Side-chain substitutions in a minibinder against a bacterial anti-sigma factor antagonist

The target was a bacterial anti-sigma factor antagonist.

Target sequence: MEQSSPKIAVQYVGDVVLVVPTDEKLLEEPDIQALEDSILPLVEDGTGVELVISFENVKFLSSAVLGLLIRLSKKVYENQGKMHLCCIDQKIYEIFKITRLDKVFEIYDSRDEAVSSF

Starting binder sequence: GPASVDEIARRLRRFFRRNRRLDRDTFRRNFRRFARELRRRFRDDDSPEVEIILDNLEEQPDFYADNPRILAADQ

The two are predicted to dock like this:
């Protein structure tokens, strides 16, 4: 029997869905597609979803992750929800600033702040 | 490297300042050309951060075309 690590850890904090990607490196398209496939059901099944994605394990990502966040944000918004991000590594956060994604996403230093911001 | 990232940031701010009042389709076309020009200008910088930034600009023209005023306003 082959065992694999789950792509995300999910925790419910009140009405908030806290998603924690488990990979340190999100570089390859199949891994990012698997990540998206894991998250989409959490936001498609309801209205008004309060989603937090914590990048606490992530040290390296590719532009495909940025595209995923853009697509997820649109889906969440279309379903009357909100998406907050947290725990983004400082070097990665600089990329958010340069690309101006920090002007679109609500980004917090900690999971507690991101959860309580709803 | 850091110098390339700083220069990309300056050029991006200038691009949005110059283009933010255009209709969506014209903005999108100009943005795609701008992103390709940036790729060419910084092709010798192989740092991961430059690659991620440039890839994002080339991959997301619709995202930027739908949000041009957010990127121009540094309030």

Nothing was measured: every structure and outcome here came from computational prediction.

The first mutant carried I52→A in helix 3 of the binder, where isoleucine had packed against target L61, S62, S63 and I95. With this substitution, binding was predicted to be far poorer. Alanine held no steady contact, the binder shifted, and its E49 and N56 lost contact with target I95 and T99, respectively. The larger side chain probably helped seat the helix. The starting design remained the parent, the best design so far and the basis for the next mutant.

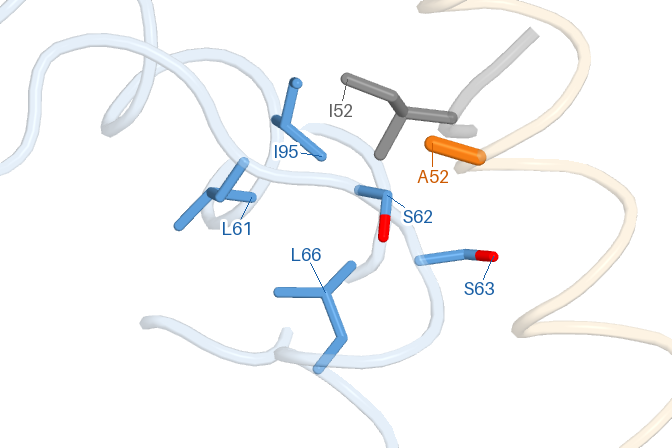
I52→A near target L61, S62, S63, L66 and I95, with the old side chain gray, the new one orange and target residues blue. The close-ups each come from a single predicted structure, whose polar contacts are dashed; the discussion ignores those that don't recur across predictions.

Q60→L changed a binder loop residue that lay against target I70. Predicted binding was much lower, and the parent was kept. Leucine still reached target I70, but binder E49 lost target I95, and binder I52 lost target L61 and S62. The loop residue may have influenced how helix 3 sat.

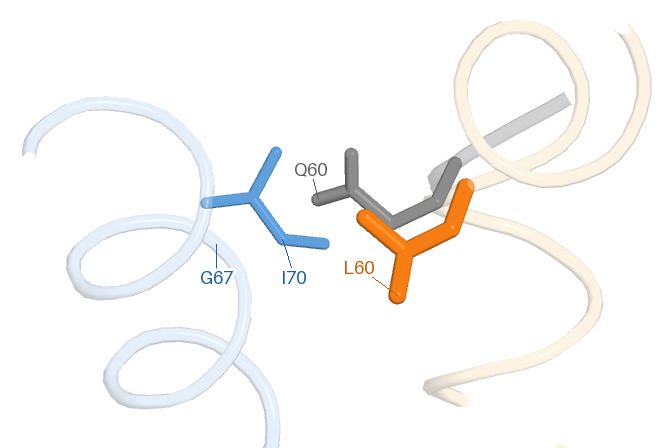
Q60→L beside target G67 and I70.

In binder helix 5, L71→D replaced a leucine that rested on target R100. The substitution was predicted to favor complex formation, and this mutant became the parent. Aspartate only grazed R100, so the gain may have come from placing a negative charge near the arginine, an attraction that does not require close packing.

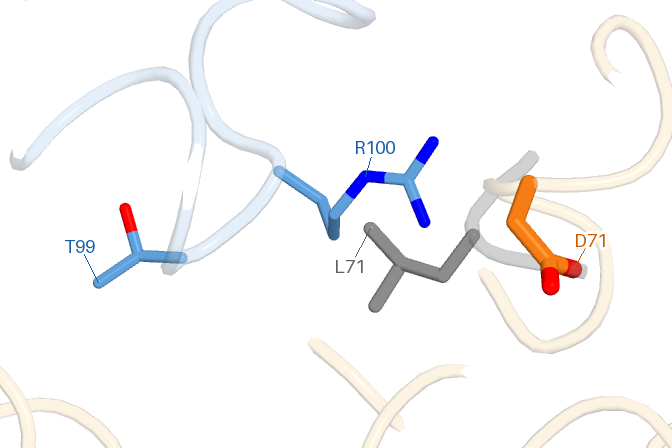
L71→D with target T99 and R100.

F16→L altered a residue in binder helix 1 that had only marginal contact with target R100. Once it was made, binding was expected to be better, and it was carried forward. Leucine had just as little contact with R100, but binder A9, L12 and D71 gained packing against target I98, T99 and R100, respectively. The smaller side chain perhaps let the binder settle closer.

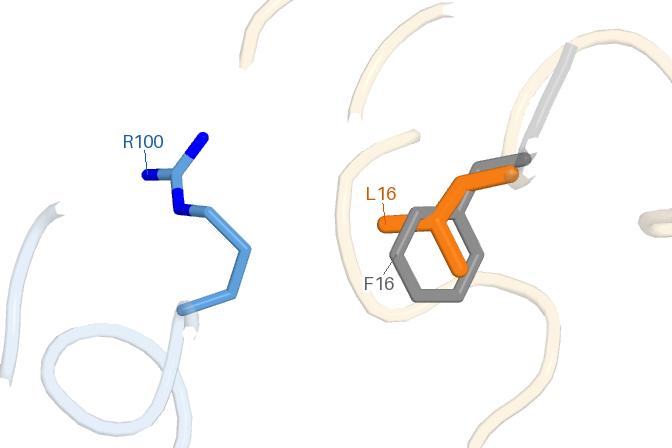
F16→L near target R100.

D71→L restored the original leucine at a binder position where aspartate by now both packed against target R100 and formed a salt bridge with it. Computed binding was lower, so aspartate stayed. Leucine scarcely reached the arginine, supporting the inference that charge mattered more here than hydrophobic surface.

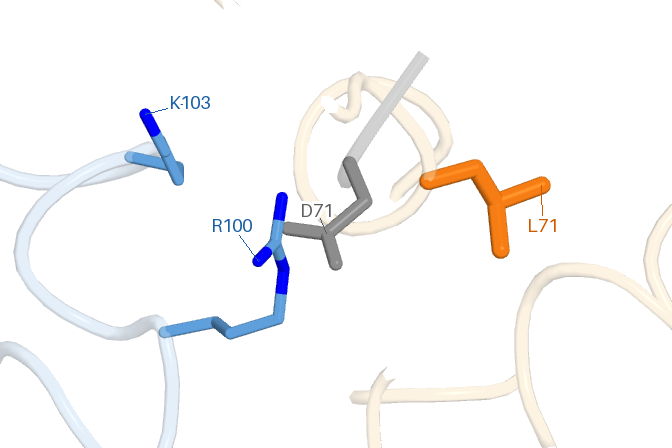
D71→L with target R100 and K103.

F63→N, in binder helix 4, replaced a ring that lay against target I70, L101 and V104. The substitution was predicted to disfavor complex formation strongly and was dropped. The mutant could not be placed reliably on the target, leaving its contacts unknown. A small polar amide was presumably a poor substitute for an aromatic ring on this hydrophobic patch.

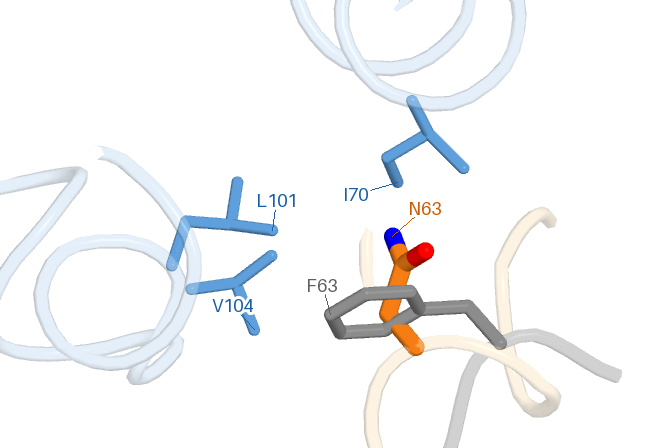
F63→N, overlaid on the parent's pose, with target I70, L101 and V104.

N56→F changed a residue in binder helix 3 that touched target L66 and T99. With phenylalanine there, binding was predicted to be better, and the mutant became the parent. The ring kept both contacts and added target I70 and L101, probably burying nonpolar surface that asparagine had left uncovered.

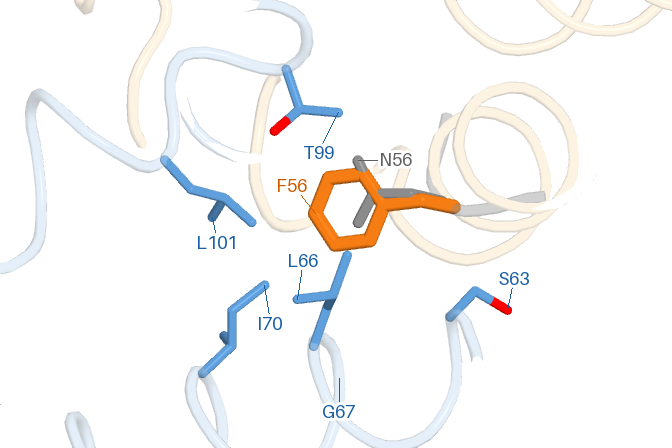
N56→F among target S63, L66, G67, I70, T99 and L101.

D74→E lengthened an acidic side chain in binder helix 5 that formed salt bridges with target R100 and K103. Modelled binding was steady, and the parent was retained. Glutamate made no lasting contact with the target. Those bridges may have contributed little, as is common for ion pairs exposed to water, or the retained charge may have sufficed.

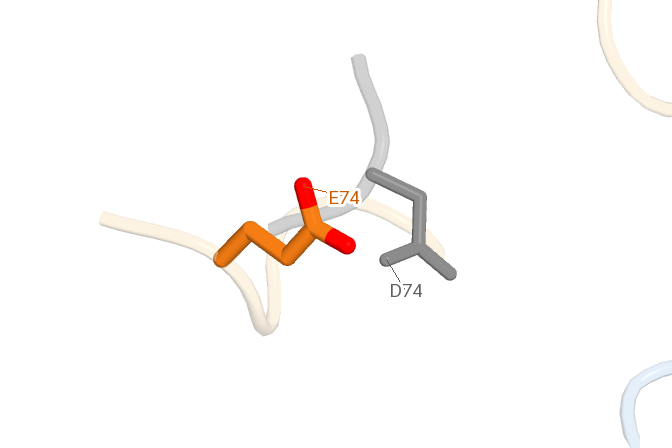
D74→E, with the parent overlaid on the mutant's pose and no target residue near enough to draw.

A9→F enlarged a residue in binder helix 1 that sat against target I98. In the prediction it left complex formation essentially unaffected, and it was not adopted. Phenylalanine touched target R100 as well as I98, so there appeared to be room for a ring but little reward for it.

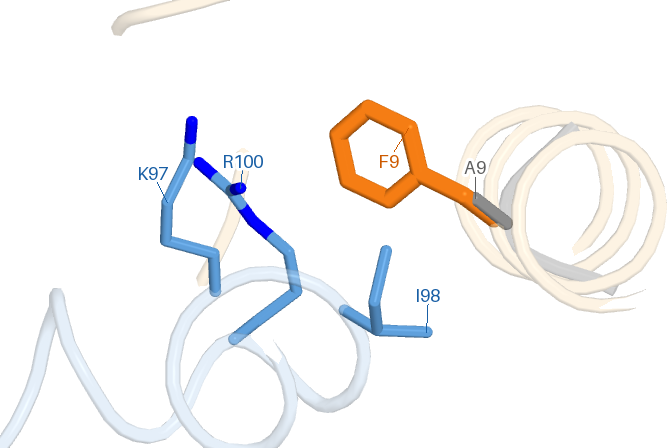
A9→F beside target K97, I98 and R100.

D55→A removed a carboxylate from binder helix 3 that only brushed target S63. With alanine in place, binding was expected to be comparable, and the parent stood. Alanine was similarly peripheral, although binder I52 gained contact with target S62. The charge at this position seemed dispensable.

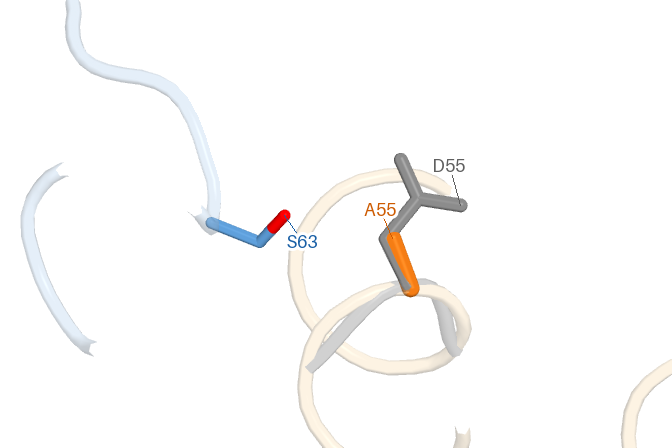
D55→A near target S63.

Q60→I put a branched hydrophobic residue in the binder loop, in place of the glutamine that met target I70. Predicted binding was far lower, and glutamine was kept. Isoleucine touched the same residue, so the contacts did not explain the loss. Since leucine had also fared badly, the loop may have depended on glutamine's polarity or shape.

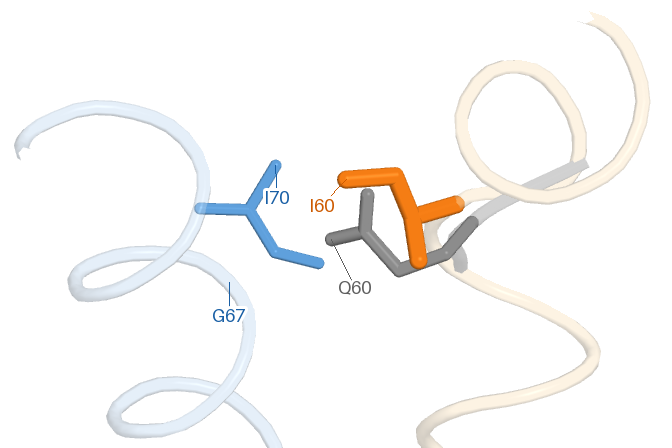
Q60→I beside target G67 and I70.

The binder's own I70, in helix 5, nestled against target R100, K103 and V104. I70→W was predicted to disfavor complex formation and was set aside. Tryptophan made only glancing contact with R100, and the salt bridges from binder D71 to target R100 and from binder D74 to target K103 disappeared. The indole was probably too bulky to fit where isoleucine had.

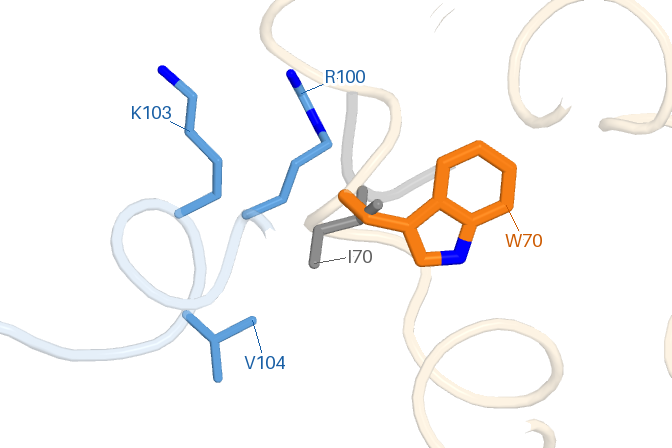
Binder I70→W with target R100, K103 and V104.

L12→F exchanged a leucine in binder helix 1 that contacted target T99. After this substitution, binding was predicted to be comparable, and the parent was unchanged. The ring still met T99, while binder I52 gained target S62 and binder I70 lost target K103. These small adjustments may have offset one another.

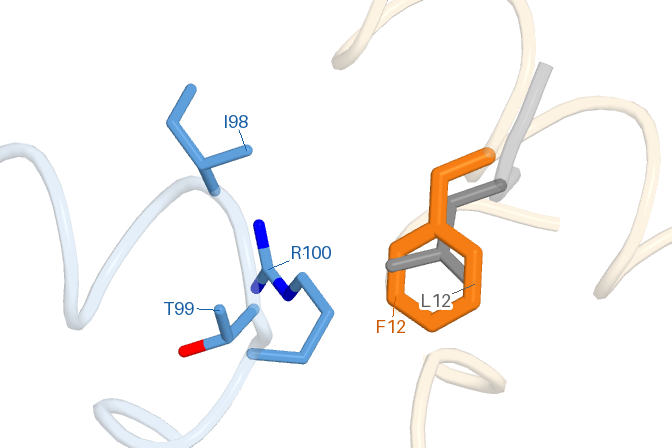
L12→F near target I98, T99 and R100.

D55→Q placed a longer, neutral side chain at the binder position where aspartate hardly reached target S63. Computed binding held steady, and the substitution was not carried forward. Glutamine did pack against S63, but the similar results for aspartate, alanine and glutamine suggested that this contact was worth little.

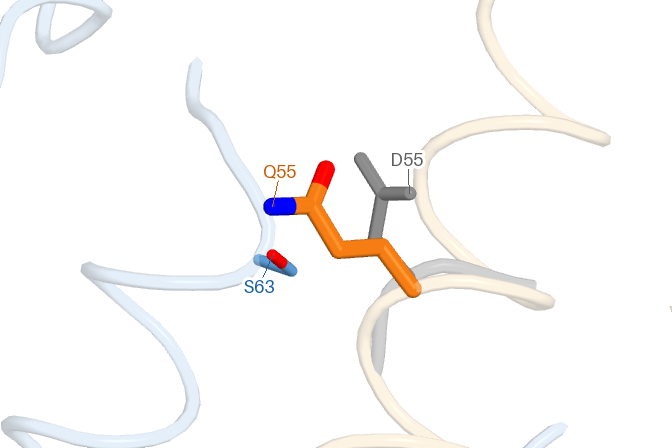
D55→Q beside target S63.

V5→W replaced a valine in binder helix 1 that leaned on target I98. As modelled, it had little effect on complex formation, and valine stayed. Tryptophan reached target E94 as well as I98. Binder I8 and I52 gained contact with target I98 and L61, respectively, while binder D71 lost its packing on target R100. The added contacts perhaps only balanced that loss.

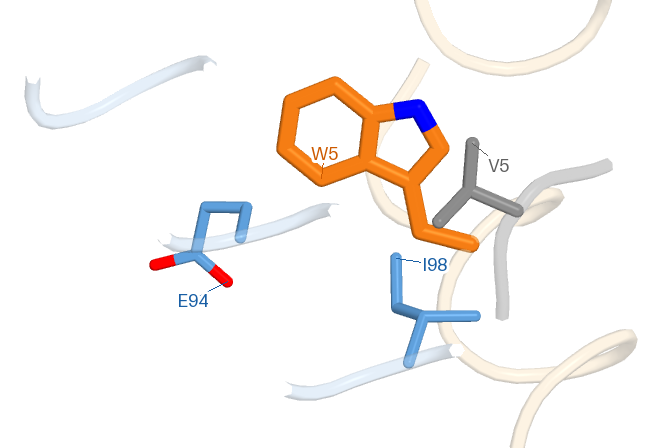
V5→W with target E94 and I98.

Y64→I removed a tyrosine in binder helix 4 that was hydrogen-bonded to the backbone of target T99. With isoleucine there, binding was expected to be much poorer, and the mutant was discarded. Isoleucine scarcely met T99, and binder L12, I70 and D71 lost packing against target T99, K103 and R100, respectively. Tyrosine's reach and hydroxyl probably helped hold several helices in position, although this mutant did not separate the two features.

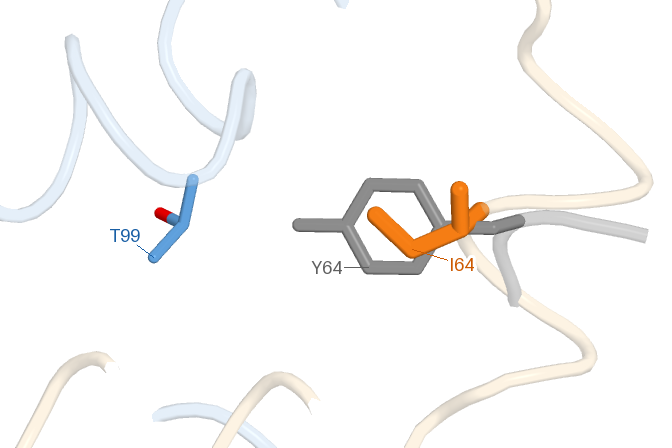
Y64→I near target T99.

The best design overall combined L71→D, F16→L and N56→F. It was predicted to bind far better than the starting design, and its interface was modelled with confidence.

Final binder sequence: GPASVDEIARRLRRFLRRNRRLDRDTFRRNFRRFARELRRRFRDDDSPEVEIILDFLEEQPDFYADNPRIDAADQ

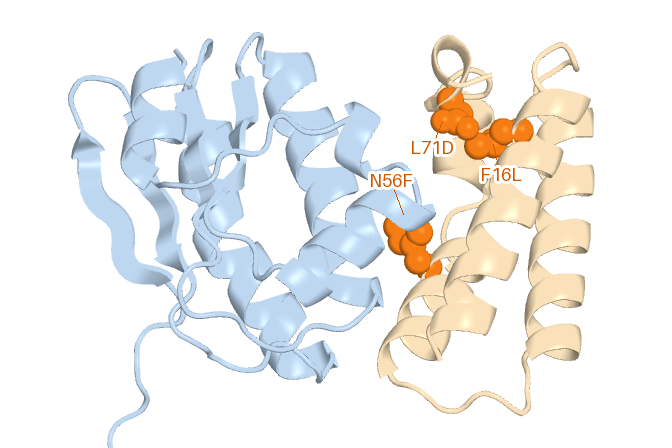
The whole final complex, with the target pale blue, the binder pale orange and the substituted side chains L16, F56 and D71 as orange spheres.

Against this target, the predictions favored a hydrophobic center, with aromatic rings at binder positions 56 and 63 covering target L66, I70, L101 and V104, and a substantial aliphatic side chain at position 52 against target S63 and I95. Around that center they favored tyrosine at binder position 64 to bond with the backbone of target T99, glutamine at 60, isoleucine at 70, an acidic residue at 71 near target R100, and leucine over phenylalanine at 16. Binder I53 added packing, E59 a hydrogen bond to target S63 and D66 a salt bridge to target K74, but none of these was varied.

The predictions were largely indifferent to extra bulk at binder positions 5, 9 and 12, to the residues tried at 55, and to which acid occupied 74, so added contacts alone were a poor guide. They argued against trimming I52, replacing the rings of F63 or Y64 with smaller side chains, putting a branched hydrophobic residue at 60, crowding position 70 with tryptophan, or giving up the charge at 71.